Reshaping a nanobody against a DUF1934 protein

The surface this nanobody covers is a patchwork of strands, loops and a little helix, mixing oily and polar side chains. It belongs to a DUF1934 domain-containing protein from Evtepia sp. All structures and outcomes here are model predictions, not experimental results.

Target sequence: MEKPVIISIKSTQNMDGQEDTIELVTQGVLRHSEEEGFALVYPESELTGLEGTLTTFRIAPDRITLLREGTINSEMIFEEGQKHFSLYETPFGGLMLGVNTHRAKARIGEGGGSLSIRYALEADSQLIGENAFEIQVTEPTLDQRAPLDQAL

Starting nanobody: QVQLVESGGGLVQAGGSLKVSCAASGRPFGIYLMAWFRQAPGKEREFVSGINREGTTYYADSVKGRFTISRDNTKNTVSLQMDSLKPEDTAVYYCAAINLLQPGRRPLEDPDYWGQGTQVTVSS

Backbone model:
């Protein structure tokens, strides 16, 4: 199964008490198969600084995997209670990032749902920041125009 | 949030050598591509050299074989050793930092952070 969805993303970074938030709504694709489970796919934009990158969240019972392909290539594994390392490949070399997951929860079905991820990101054993994704996935409306007045 | 401070500029004869240095403060140094740019009078700022955390180096064709970039991740510094200098190397040299976590599509055109610049003048 593969269908278009609307994705609402709130991405928060907190470093040294300074909080930066990006909120966006974009179109993407929700996939579901017996072999892979659910996957959420959308292209990145200039707003996130990752233009030219396709982002996939793969959702499994005990982990969420964030895959980026294109200008940036990486695979980050969010699994509570376990530190994972990710090679974050850029046109100017790779970064070995440590990912410490505080929360990784998903409630996704064929009609959409939500993801909530909080993690700490490290490079060279130094904390870069605390990061969060709050993602809502909904089916596209039949009409994007304002509702017509009811005659009833 | 990253502050970059250059030093080591000056006047040098053609054929001579000069080293410029850049100290970075305020942030984890390892996620940045560190770079040198230069701007000659009446010209646009241009990329000179870059170095990533792992020590992979990048050079503009005009400086290859003459300039050597290096970085010290424990001191948060980047340096540019400039040998066999020519009058056309005269410019203000800028330290720059590019966040590799969100580099955009053309990161060498719009670095995230800039230093104030240091003047290098090569006399004939």
């Amino acid at each position: 199964m593969e269908k278009p969805v609307i994705i609402s993303i709130k991405s928060t970074q907190n470093m040294d008490g300074q909080e930066d938030t990006i909120e966006l709504v974009t179109q993407g694709v929700l996939r579901h198969s017996e072999e892979e489970g659910f996957a959420l796919v959308y292209p990145e934009s200039e707003l996130t600084g990752l233009e030219g990158t396709l982002t996939t969240f793969r959702i499994a019972p005990d982990r969420i995997t964030l895959l980026r392909e294109g200008t940036i290539n990486s695979e980050m594994i969010f699994e509570e209670g376990q530190k994972h390392f990710s090679l974050y490949e850029t046109p100017f070399g790779g970064l070995m990032l440590g990912v410490n997951t505080h929360r990784a929860k998903a409630r996704i079905g064929e009609g959409g749902g939500s993801l909530s991820i909080r993690y700490a990101l490290e490079a060279d054993s130094q904390l870069i920041g605390e990061n969060a994704f709050e993602i809502q996935v909904t089916e596209p409306t039949l009409d994007q125009r304002a509702p017509l007045d009811q005659a009833l | 949030q990253v502050q970059l401070v250059e030093s080591g500029g000056g006047l040098v004869q053609a054929g001579g050598s000069l080293k410029v240095s850049c100290a970075a403060s305020g942030r984890p140094f390892g996620i940045y591509l560190m770079a040198w740019f230069r701007q000659a009078p009446g010209k646009e700022r241009e990329f000179v050299s870059g170095i990533n955390r792992e020590g992979t180096t990048y050079y503009a064709d005009s400086v290859k074989g003459r300039f050597t970039i290096s970085r010290d991740n424990t001191k948060n510094t980047v340096s540019l050793q400039m040998d066999s200098l020519k009058p056309e190397d005269t410019a203000v040299y800028y330290c720059a930092a590019i966040n590799l976590l969100q580099p955009g599509r053309r990161p060498l055109e719009d670095p995230d952070y800039w230093g104030q610049g240091t003047q290098v003048t090569v006399s004939s």

Numbering runs sequentially along each chain, not by an antibody scheme. Each round makes swaps in the binder's parent sequence, the best design so far. CDR1, CDR2 and CDR3 are its recognition loops.

Q: Does predicted binding rise after L101W in CDR3?

A: No, it falls sharply. Leu101 nestles among target Tyr88, Leu95, Leu97 and Ile128, and its backbone hydrogen-bonds to Tyr88. Tryptophan loses that bond and reaches toward target Met15 and Leu121 as the binder shifts. New polar contacts elsewhere do not compensate, suggesting the ring is too bulky for the original fit.

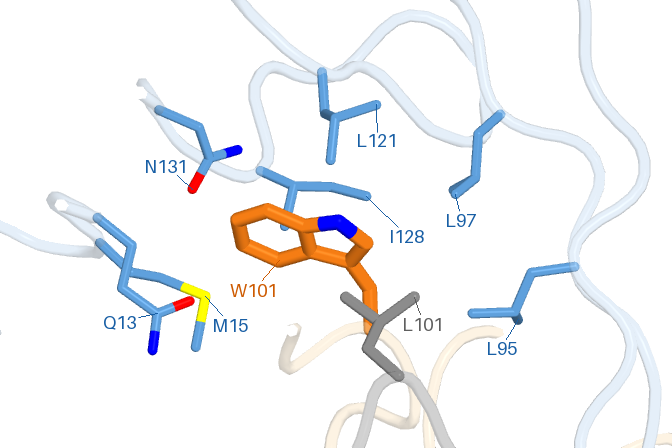
L101W near target Met15, Leu97 and Ile128, with the old side chain gray, the new one orange and target residues blue. Throughout, dashed lines are the polar contacts of just the one model drawn; only those that persist from model to model count as bonds in the text.

Q: Is R27L in CDR1 likely to make the binder stickier?

A: Yes, likely stickier. Arg27 lies against target Met15 and forms a salt bridge with Asp16, whereas leucine only grazes Asp16. The contacts do not explain the gain, though exposed salt bridges are often worth little. This becomes the parent sequence.

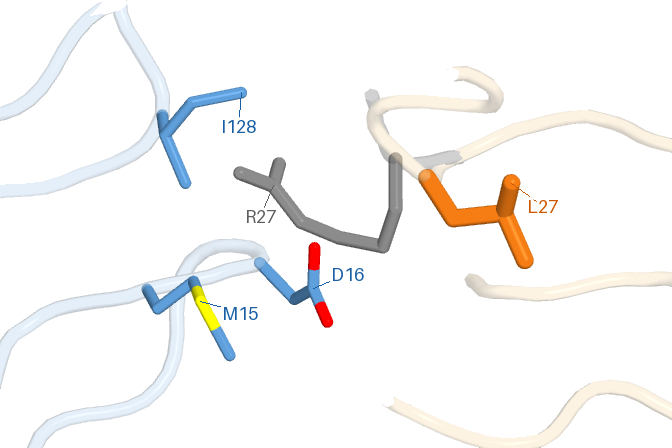
R27L beside target Met15, Asp16 and Ile128.

Q: Do G30S in CDR1 and I98L and L108D in CDR3 impair predicted binding?

A: Yes, severely. Ser30 only brushes the target, and position 98 stays out of steady contact. Asp108 puts a charge against target Phe92, where leucine offers an oily partner. The hydrogen bonds from binder Leu101 and Gln102 disappear, but no single swap can be blamed.

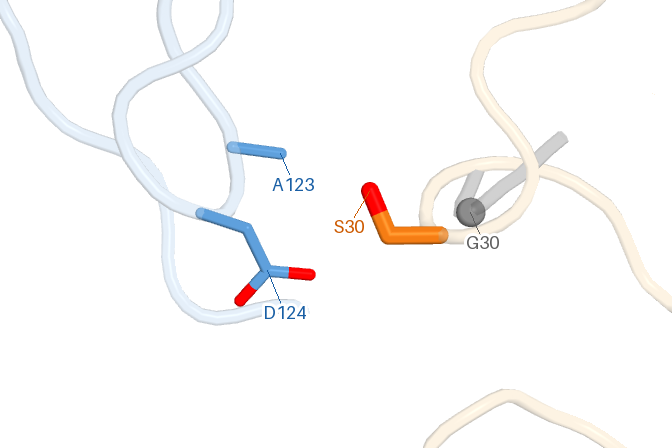
G30S near target Ala123 and Asp124.

Q: How does Y113K in CDR3 change predicted binding?

A: It erodes binding. Neither tyrosine nor lysine touches the target steadily, so contacts offer no explanation. The tyrosine may help support its own loop.

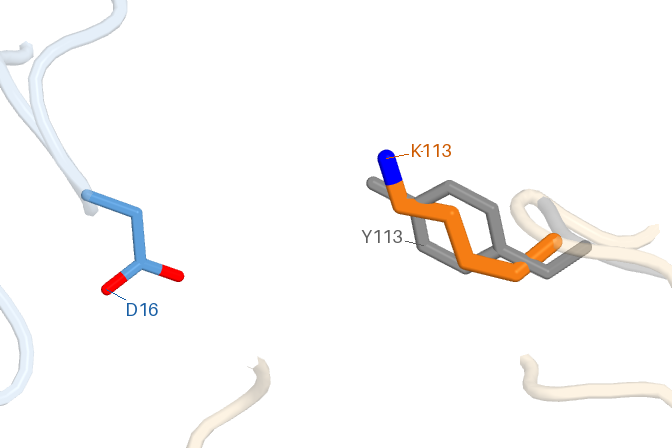
Y113K with target Asp16.

Q: Does predicted binding rise after G104S in CDR3?

A: No, it drops steeply. Gly104 makes a backbone-to-backbone hydrogen bond with target Gly49. Serine loses it, and the bond from binder Gln102 to the backbone of target Thr48 goes too. This close approach probably needs glycine's small size or backbone freedom.

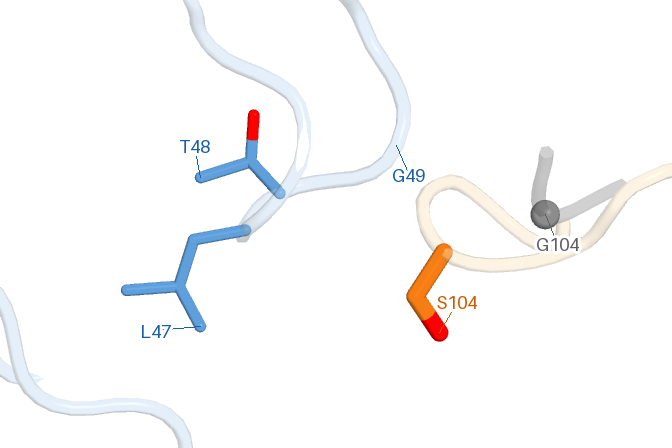
G104S near target Leu47, Thr48 and Gly49, with the old binder laid onto the new pose.

Q: Is Y58D in CDR2 likely to make the binder stickier?

A: No, likely less sticky. Tyr58 rests against target Phe92, while the short, charged aspartate makes no lasting contact. Binder Leu108 also lets go of Phe92, so the cost may come from uncovering that ring.

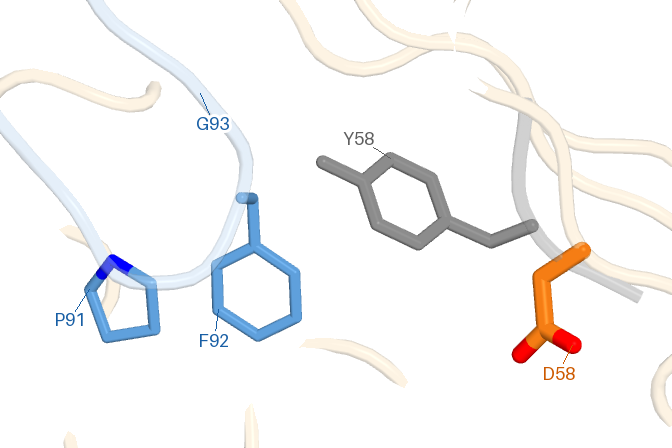
Y58D beside target Pro91, Phe92 and Gly93.

Q: Does Y32D in CDR1 impair predicted binding?

A: Yes, badly, and the binder can no longer be placed reliably. Tyr32 only skims target Met15, too little to explain such a loss. Its ring may brace the binder's loops in a way aspartate cannot.

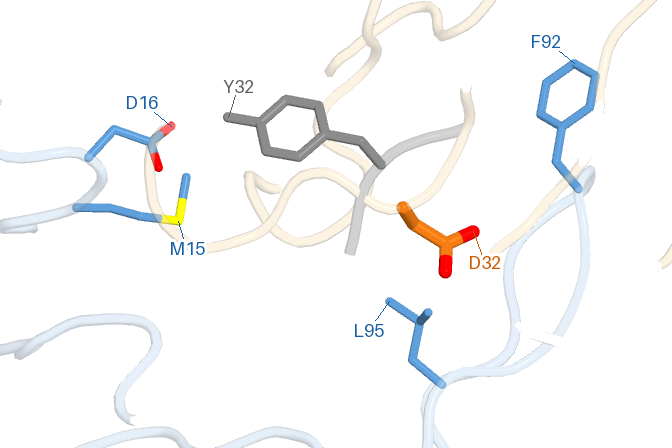
Y32D near target Met15, Asp16, Phe92 and Leu95, with the variant laid onto the earlier design's pose.

Q: How does E54A in CDR2 change predicted binding?

A: It weakens binding. Glu54 makes glancing contact with target Gly94, and the shorter alanine has no steady partner. So faint a contact leaves the cause unclear.

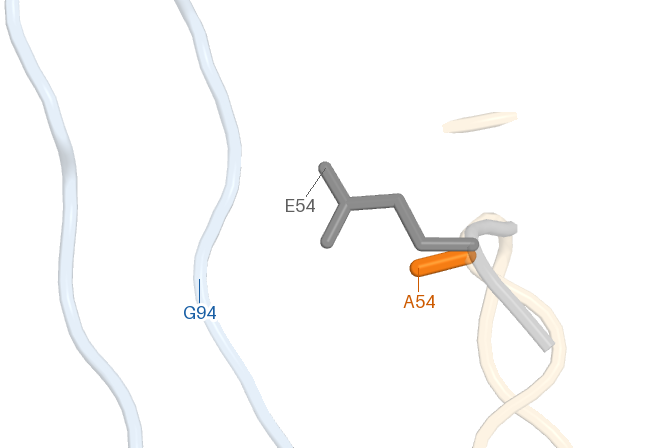
E54A near target Gly94.

Q: Does predicted binding rise after Y32K in CDR1, Y58F in CDR2 and L108P in CDR3?

A: No, it plunges, and no dependable pose emerges. The parent's Tyr58 and Leu108 both touch target Phe92. Phenylalanine keeps a ring, but proline constrains the backbone, and lysine again replaces Tyr32 with a charge. Their effects cannot be separated.

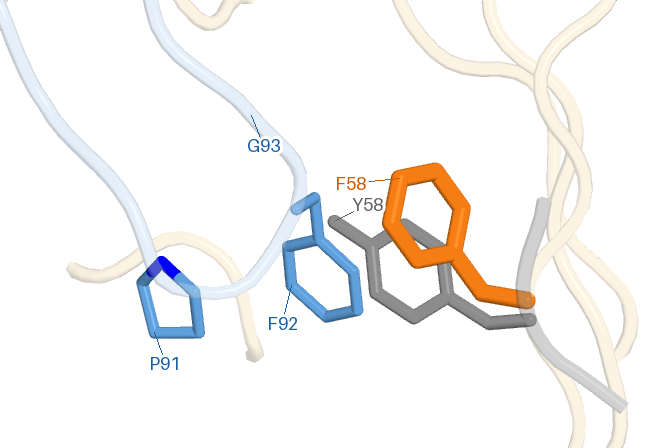
Y58F beside target Pro91, Phe92 and Gly93.

Q: Is G104A in CDR3 likely to make the binder stickier?

A: No, likely far less sticky. As with serine, the bonds to the backbones of target Gly49 and Thr48 vanish. Even a methyl group seems too much here, so serine's hydroxyl is probably not the issue.

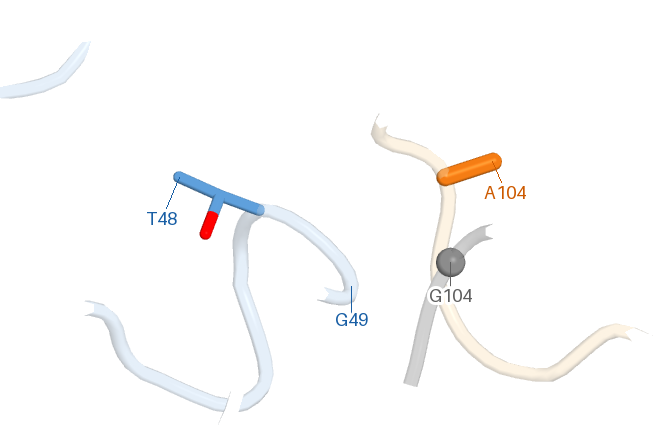
G104A near target Thr48 and Gly49, with the old binder laid onto the new pose.

Q: Do L100F, G104D and R105V, all in CDR3, impair predicted binding?

A: Yes, greatly, leaving the pose uncertain. The swaps enlarge Leu100, which touches target Phe92, replace Gly104, and remove the arginine that forms a salt bridge with target Glu51. Losing the glycine could be enough, judging by the single swaps there.

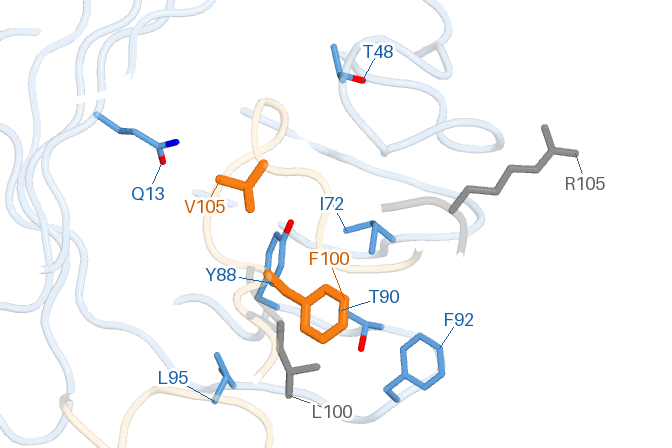
L100F and R105V with target residues including Thr48, Tyr88, Phe92 and Leu95.

Q: How do L101W, Q102N and R105H, all in CDR3, change predicted binding?

A: They erode it heavily, and the binder shifts. Trp101 keeps leucine's neighbors, target Tyr88, Leu95 and Leu97, but not its backbone bond. The shorter Asn102 trades the bond to target Thr48 for contact with Gln13, and His105 loses the bridge to target Glu51. Oily contact alone seems unable to hold the loop in place.

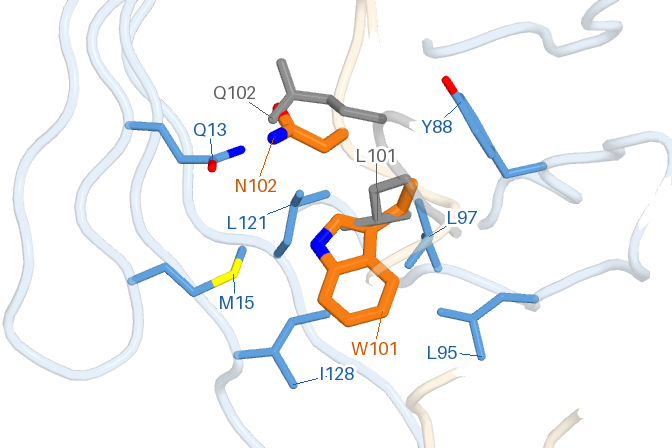
L101W and Q102N with target Gln13, Tyr88, Leu95 and Leu97.

Q: Does predicted binding rise after P28T in CDR1 with G104S and L108D in CDR3?

A: No, it falls a long way, with no trustworthy pose. In the parent, Pro28 meets target Ile128 and Leu108 meets target Phe92. Both oily side chains turn polar, though G104S is already very costly alone.

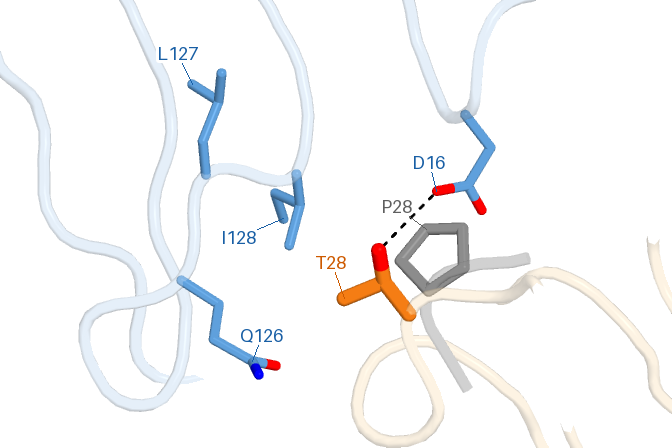
P28T near target Asp16, Leu127 and Ile128.

Q: Is L101Y in CDR3 likely to make the binder stickier?

A: No, likely much less sticky, and its placement becomes doubtful. Like tryptophan, tyrosine puts a rigid ring where leucine fits among target Tyr88, Leu95 and Leu97. This patch appears to prefer a compact, branched side chain.

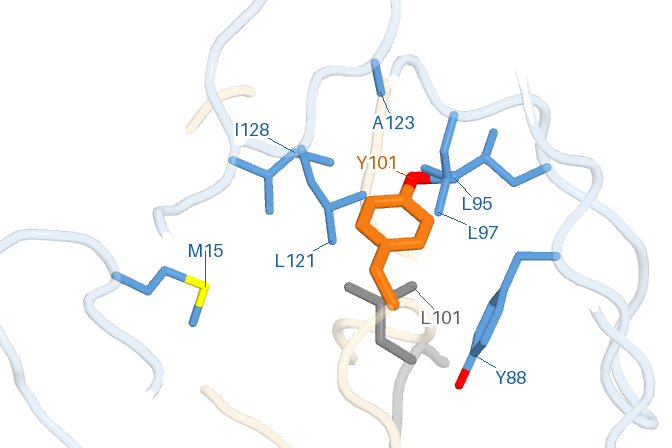
L101Y among target Tyr88, Leu95, Leu97 and Ile128.

Q: Do P28T in CDR1 and G104S and P107I in CDR3 impair predicted binding?

A: Yes, profoundly. Thr28 gains hydrogen bonding to target Asp16, and Ile107 keeps proline's contact with target Phe92. Yet the pose moves, and the bonds to target Tyr88, Thr48 and Gly49 are lost. G104S is again a likely contributor.

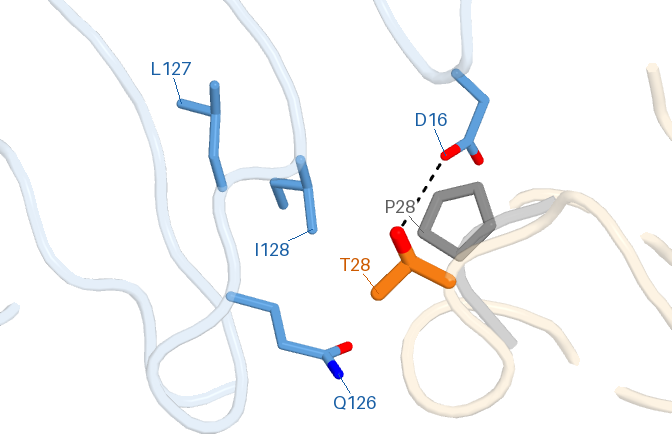
P28T beside target Asp16, Gln126 and Ile128.

Q: How do L33Y in CDR1 and R53G and Y58D in CDR2 change predicted binding?

A: They boost it. Tyr33 keeps leucine's contact with target Phe92, Gly53 gives up the salt bridge to target Asp124, and Asp58 leaves Phe92. Since Y58D hurts alone, its companions apparently offset it. Perhaps the ring at 33 replaces the one lost at 58, but neither companion is tested alone. All three swaps are kept.

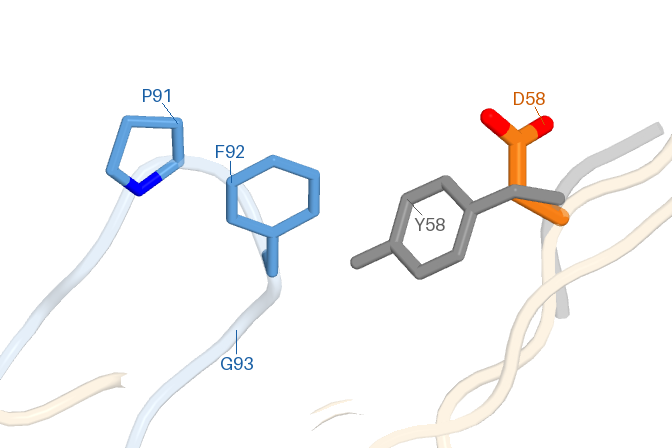
Y58D with target Pro91, Phe92 and Gly93.

The best design carries R27L, L33Y, R53G and Y58D. It is predicted to bind better than the start, with moderate confidence in its interface.

Final nanobody: QVQLVESGGGLVQAGGSLKVSCAASGLPFGIYYMAWFRQAPGKEREFVSGINGEGTTDYADSVKGRFTISRDNTKNTVSLQMDSLKPEDTAVYYCAAINLLQPGRRPLEDPDYWGQGTQVTVSS

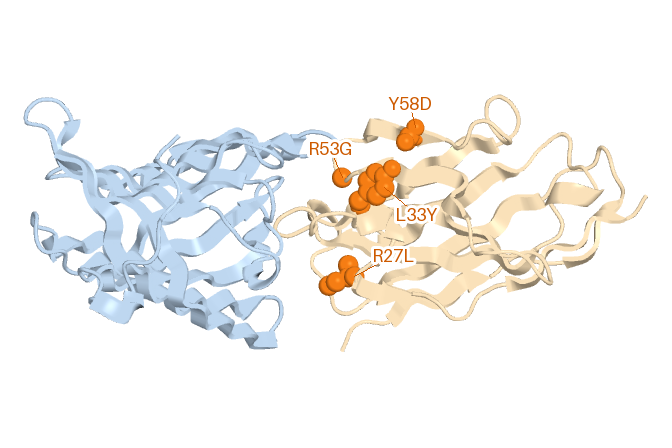
The final complex, with the target pale blue, the binder pale orange and side chains that differ from the start as orange spheres.

The predictions favor a binder that surrounds target Phe92 with oily or aromatic side chains, here Tyr33, Leu100, Pro107 and Leu108, while binder Asn52 bonds to its backbone. Binder Pro28 and Ile31 add nonpolar contact at target Ile128, as Pro103 does at target Ile72. In CDR3 they favor leucine at 101, glutamine at 102 and glycine at 104, preserving hydrogen bonds to target Tyr88, Thr48 and Gly49.

Salt bridges to target Asp16 and Asp124 appear dispensable. The predictions argue against large rings at binder position 101, any side chain at 104, and charged replacements for binder Tyr32 or Tyr113, even though these tyrosines make little or no contact with the target.